Researcher: The target is a DinB family protein from Bacillaceae: GASEHALAKSYRENDWTVTQLVHHIADSHMNSYIRFKLALTEDVPTIKPYNEAEWAQLPDSEMLVATSFNLIENLHERWVYLLTSLTEE

The starting design is an 83-residue minibinder: KKLSKREERALEILYKDLQSDDPEIFKIVYKKTKGFKNAYLFMLALREVIKELFKEIKEEIKEEMKEAGYSEEAIEEFEKALQ

Computed backbone of the complex, before any changes:
Amino acid sequence: GASEHALAKSYRENDWTVTQLVHHIADSHMNSYIRFKLALTEDVPTIKPYNEAEWAQLPDSEMLVATSFNLIENLHERWVYLLTSLTEE
Amino acid sequence: KKLSKREERALEILYKDLQSDDPEIFKIVYKKTKGFKNAYLFMLALREVIKELFKEIKEEIKEEMKEAGYSEEAIEEFEKALQ
């Protein structure tokens, strides 16, 4: 929708390419998914911050965007399934 | 029903990570869910926002290819690769 269109345009005004943005979203969601499971399975989980800017400079951030589109979709499917077990009876 | 302490912490990490890493996406999802009352609904909304963002990005890449002089056939191949 309109908000998502504005979001895509605002990222173009930063130093990141559109391709870097897509791969960054995959990176951030992978990190968060892992941290989520660490929190569910450990009393005192180690949550390591990562350098988003340095990750966006790595060569796999130049891959075709389809790779990260698919990764995020599958990751979200697993995550929604897990959340269903937490929020239902 | 009532979340365990581990479950509460996991949800706080989910919300904090998105807010920190992708604040504009967080704002859009927060508005669509009218707050984060249900983590399941939050994730469904996040999924939808990401899908729409990627749709906008696909259109931007196609426009850039047109401006760079790519043929209609090359643009169609790109679009098929995303199917």

How does it sit?

Modeller: The structures and binding effects here are a prediction model's plausible guesses, not measurements. Binder helix 1 lays A10 and L14 against target F36, while its R6 and D17 form salt bridges with target D43 and R35. Helix 2 meets target L7, the long helix 3 runs from target V80 past H76 and F69 to V18, and helix 4 reaches target A66.

Researcher: What does D21Q+E60I do to the binder?

Modeller: It is expected to help and becomes the current lead. In helix 1, Q21 removes a negative charge near target E52 and hydrogen-bonds to target Y50. In helix 3, I60 trades a salt bridge with target R12 for packing against target A8, K9 and V18. Either replacement could be responsible.

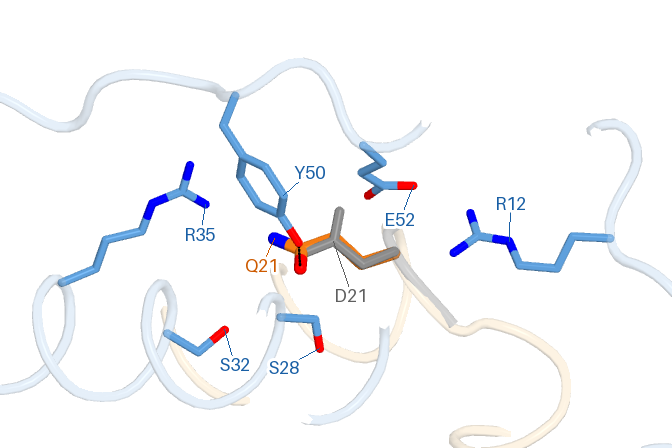
D21Q near target S28, Y50 and E52, with the old side chain gray, the new one orange and target residues blue. These views use one predicted model apiece and draw its polar contacts as dashes; some don't hold up in repeat predictions, and the text doesn't count them.

Researcher: And Y40K, in helix 3?

Modeller: Computed binding holds level, so Y40 stays. The ring lies against target V80, T84 and T87; lysine keeps T84 and pairs with target E88, perhaps offsetting the lost packing.

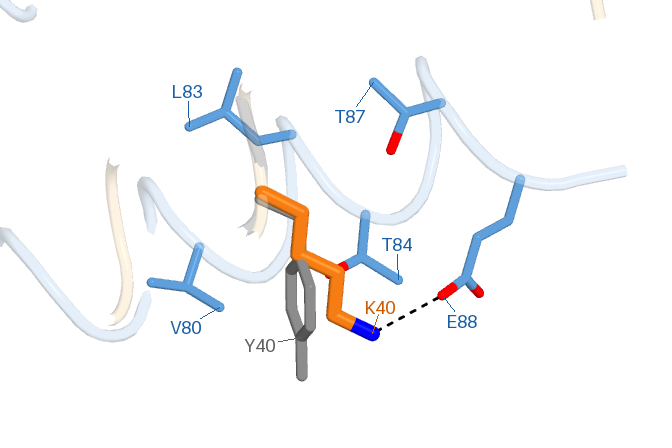
Y40K with target V80, T84, T87 and E88.

Researcher: How does K2N+R6K+I57Y fare?

Modeller: It scores below the current lead. K6 keeps the salt bridge to target D43 but loses arginine's hydrogen bonds to the backbone of target L40 and T41. Y57, in helix 3, exchanges target V22 for A8 and L21, and loop position 2 has no lasting contact either way. The lost hydrogen bonds are a plausible cause, but so is the bulkier tyrosine.

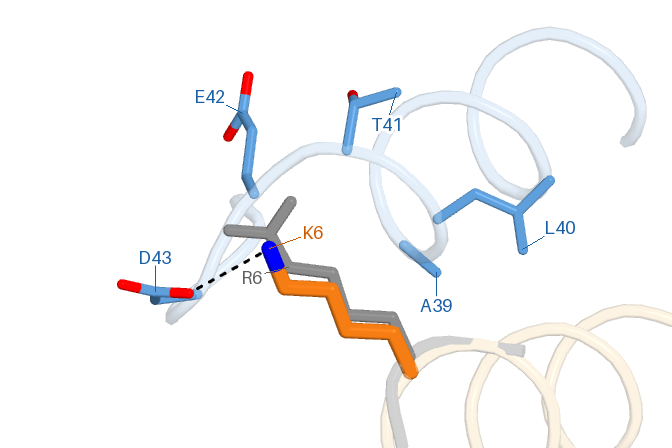
R6K beside target L40, T41, E42 and D43.

Researcher: What about I28V, in helix 2?

Modeller: The prediction is essentially unchanged, and I28 stays. The shorter valine no longer reaches target S3, a contact that seems to matter little.

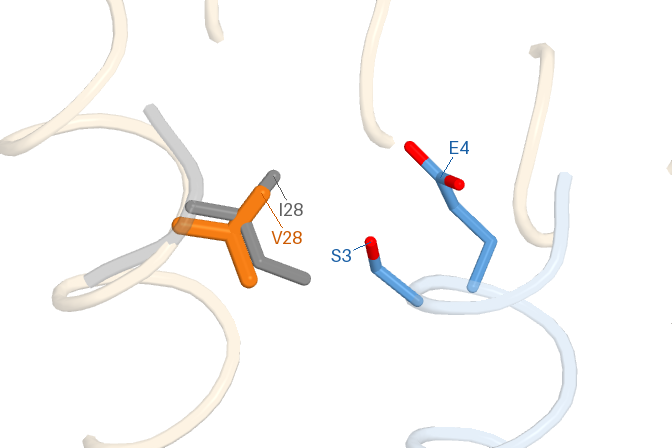
I28V near target S3 and E4.

Researcher: What happens with D17K?

Modeller: Computed binding goes down sharply. Aspartate hydrogen-bonds to target S32 and pairs with target R35. Lysine loses both interactions and puts a positive charge beside that arginine, probably turning attraction into repulsion.

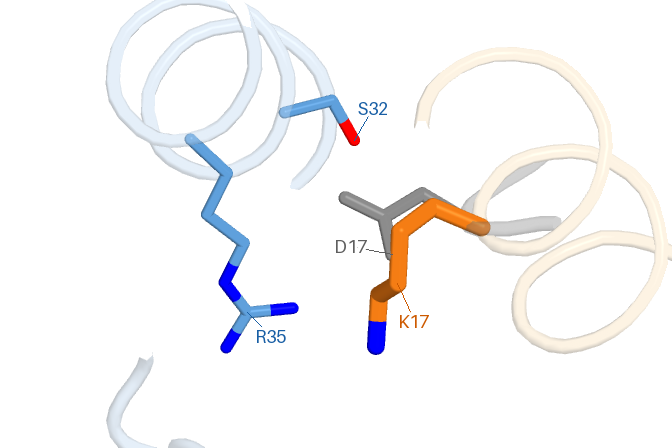
D17K with target S32 and R35.

Researcher: And F54M, in helix 3?

Modeller: It scores alongside the current lead and is not kept. Phenylalanine touches target V22, I25, F69 and I72, while methionine reaches only V22 and F69. The ring's full coverage appears dispensable.

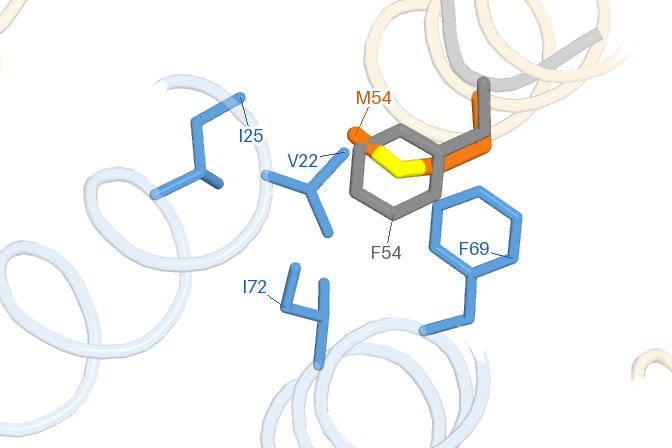
F54M among target V22, I25, F69 and I72.

Researcher: What about L14I+F54N?

Modeller: That is a predicted loss. I14 still meets target F36 and W79, but the short, polar N54 retains only target F69. Lost hydrophobic packing may be the cost, though the altered shape at binder position 14 could contribute.

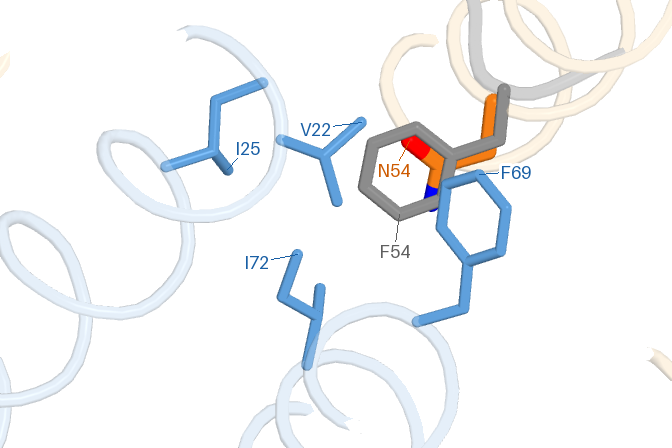
F54N with target V22, I25, F69 and I72.

Researcher: How does I50D+I60E compare?

Modeller: It is expected to hurt badly. In the current lead, helix 3 rests I50 on target H76 and I60 on target A8, K9 and V18. The mutant cannot be placed reliably, so its contacts are unknown. The starting design accommodates E60, which casts suspicion on burying a charge at position 50.

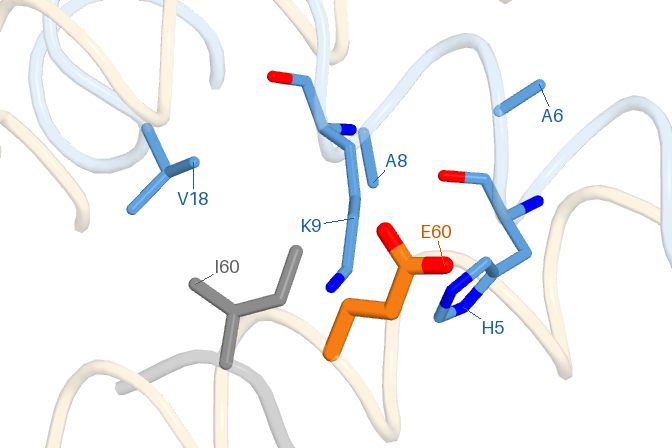
I60E, with the mutant laid onto the earlier design's pose, near target A8, K9 and V18.

Researcher: And D22F, in the loop after helix 1?

Modeller: Computed binding goes up, making this the current lead. Aspartate's hydrogen bonds to target H24 and S28 give way to a ring nestled against target Y11, H24, I25 and S28, plus a backbone hydrogen bond to Y11. This partly aromatic patch seems to favor a large nonpolar partner.

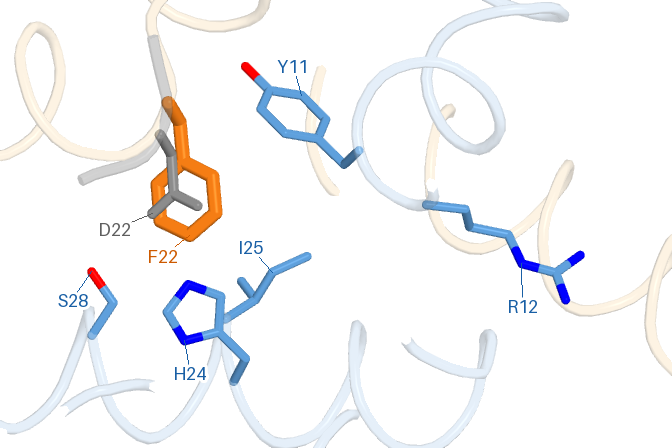
D22F among target Y11, H24, I25 and S28.

Researcher: What does L11W+D17Q+N38Y do?

Modeller: It brings a large predicted loss. Q17 hydrogen-bonds to target S32 and R35 but cannot form the salt bridge. W11, in helix 1, only grazes target F36, where leucine sits snugly, and loop residue Y38 loses a faint contact with target T87. Together with D17K, this suggests the negative charge matters, although the glutamine is not tested alone.

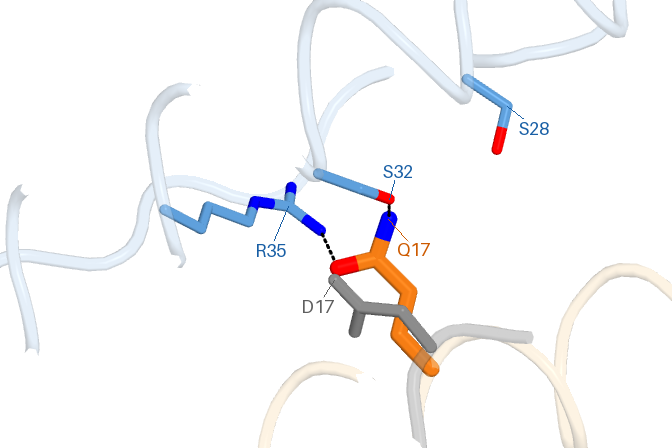
D17Q beside target S28, S32 and R35.

Researcher: And I50N+L53R?

Modeller: This mutant scores far below the current lead. Binder I50 normally meets target H76, and L53 meets target L7 and A8. The new placement is too uncertain to interpret, but polar and charged groups may disrupt this hydrophobic face of helix 3.

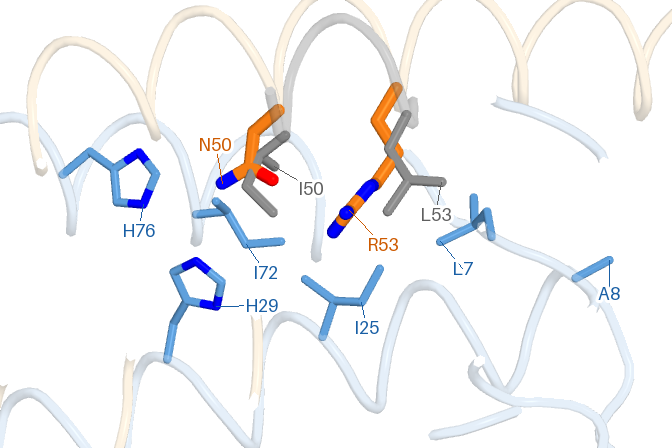
I50N+L53R with target L7, A8, H29 and H76.

Researcher: What about L11I+A39G+F54K?

Modeller: It is a predicted gain and becomes the current lead. K54 gives up target V22, I25 and I72, but keeps F69 and forms a salt bridge with target E73. Lysine's long stem and charged tip may supply what asparagine cannot. I11 has looser contact with target F36, and G39 in helix 3, like the alanine, only brushes target L83. Binder R9 also gains hydrogen bonds to the target backbone, so no single replacement can take the credit.

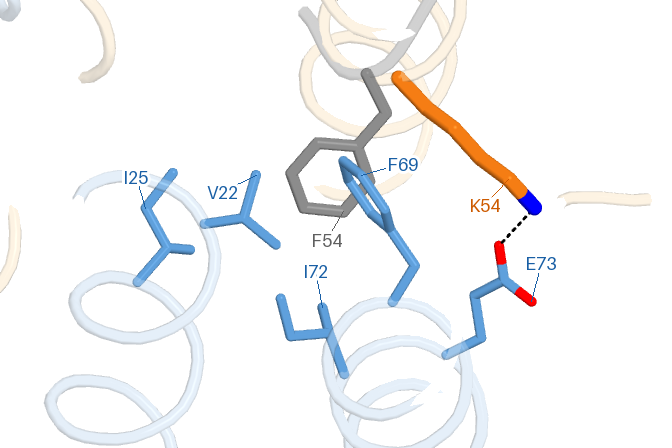
F54K near target V22, I25, F69, I72 and E73.

Researcher: How about Y70K?

Modeller: No real change is expected, and Y70 stays. Neither side chain at this binder loop position holds a contact with the target.

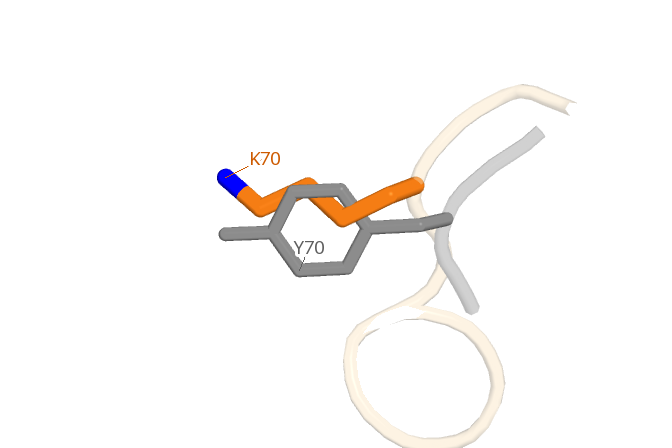
Y70K, with no target residue close enough to draw.

Researcher: And K1R+Y40K+I50V?

Modeller: Computed binding is about the same, so none is kept. R1 trades target E89 for a hydrogen bond to the backbone of target L86, and K40 trades target V80 and T87 for T84. V50 loses target F69 but retains H76, suggesting a smaller nonpolar residue is tolerated there.

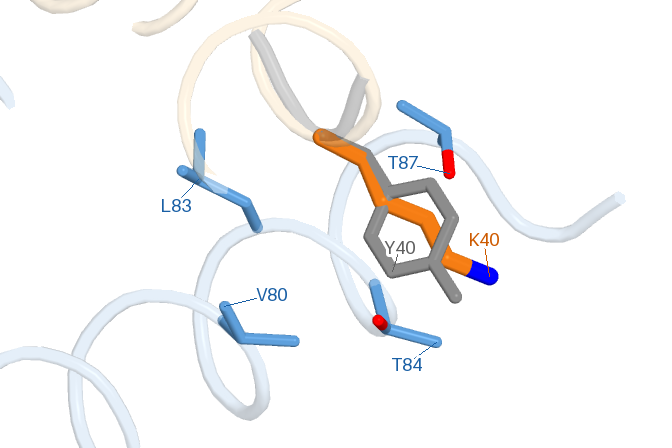
Y40K beside target V80, L83, T84 and T87.

Researcher: What happens with R6Q+A10H+Y40M?

Modeller: Computed binding goes down steeply. Q6 loses arginine's whole hold on target L40 through D43. H10 keeps target L40 but loses F36, perhaps because it is too large for alanine's space. M40 still meets target V80, exchanging T87 for L83 and T84. The helix 1 replacements look the likelier causes, but their effects cannot be separated.

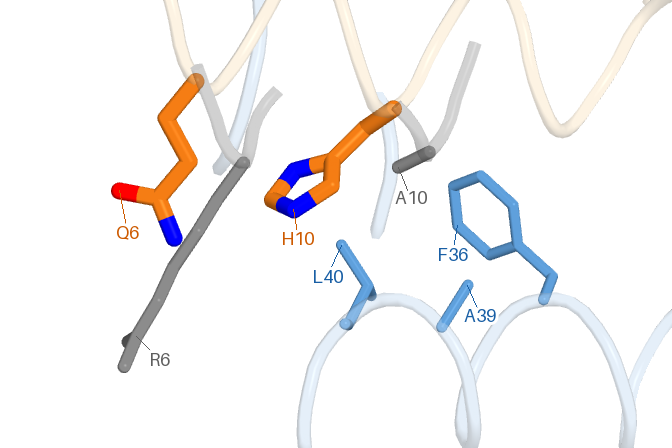
R6Q+A10H near target F36, A39 and L40, with the old binder laid onto the new pose.

Researcher: And K1R alone?

Modeller: It is a predicted tie, so K1 stays. At the binder's tip, arginine again leaves target E89 for the backbone of target L86. Binder F22 and I25 lose backbone hydrogen bonds to target Y11, possibly cancelling any benefit.

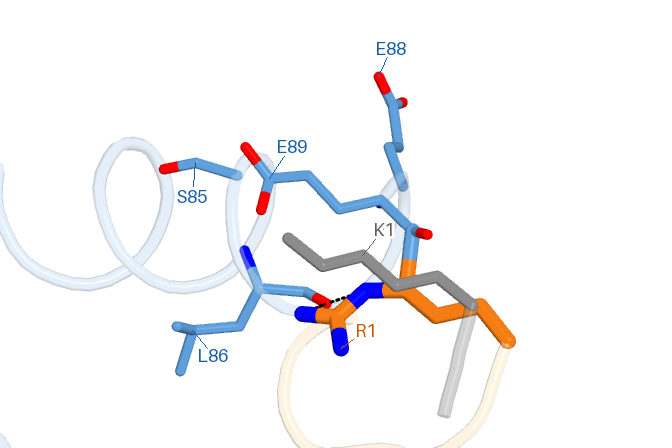
K1R with target S85, L86, E88 and E89.

Researcher: What does Y40N do?

Modeller: It is expected to hurt. Asparagine hydrogen-bonds to target T84 but abandons target V80 and T87. Lysine loses those too without a predicted penalty, so the contacts do not fully explain this. Asparagine's weaker tendency to form helices may matter.

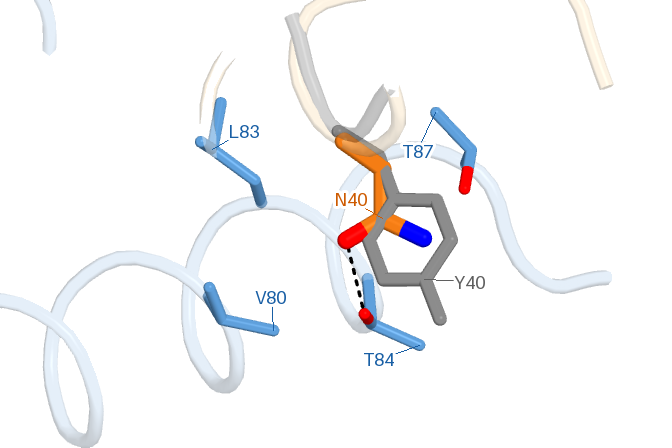
Y40N near target V80, T84 and T87.

Researcher: And K51R, in helix 3?

Modeller: It scores level with the current lead and is not adopted. Lysine has no stable contact, whereas arginine forms a salt bridge with target E73. That glutamate already pairs with binder K54, so another partner may add little.

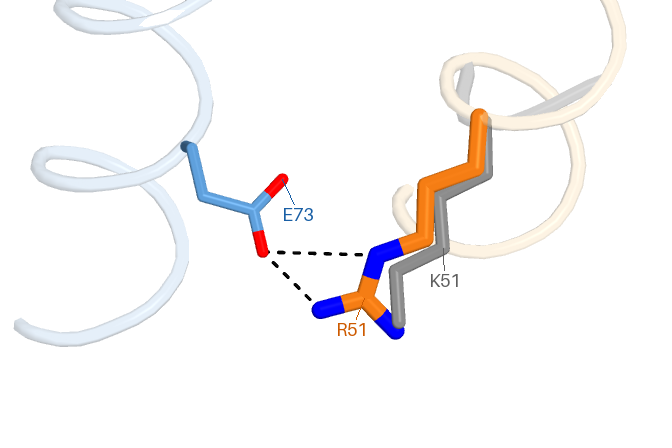
K51R beside target E73.

Researcher: Which design comes out best overall?

Modeller: The one carrying L11I+D21Q+D22F+A39G+F54K+E60I, which scores far above the start and has a confidently predicted interface: KKLSKREERAIEILYKDLQSQFPEIFKIVYKKTKGFKNGYLFMLALREVIKELKKEIKEIIKEEMKEAGYSEEAIEEFEKALQ

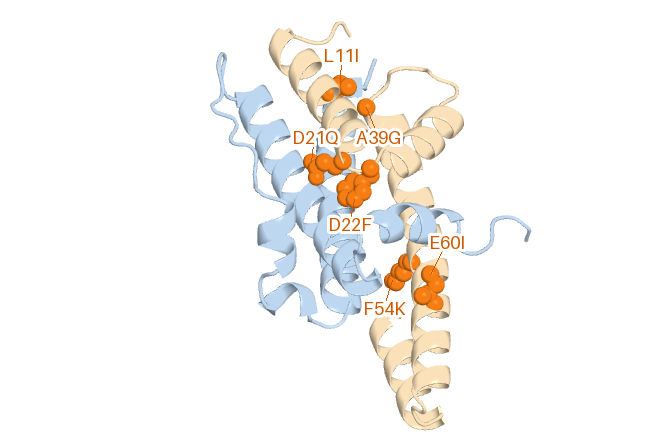
The whole final complex, with the target pale blue, the binder pale orange and side chains that differ from the start as orange spheres.

Researcher: So what does this target want from a binder?

Modeller: On binder helix 1, the predictions favor aspartate at 17, facing target S32 and R35. Combined mutants also suggest arginine at 6 for target D43 and the nearby backbone, a small residue at 10 against target F36, and neutral glutamine at 21 near target E52. In the following loop, they favor phenylalanine at 22 against target Y11, H24 and I25.

Along helix 3, they favor a nonpolar face at 50, 53, 57 and 60, and a long side chain at 54 that touches target F69, with lysine also reaching target E73. Much of that evidence comes from replacements made together. Binder position 40 accepts tyrosine or lysine.

They argue against a positive charge at binder position 17 and asparagine at 40. Less certainly, they disfavor neutralizing D17, replacing R6, enlarging A10, putting asparagine at 54, or introducing polar or charged side chains at 50 and 53.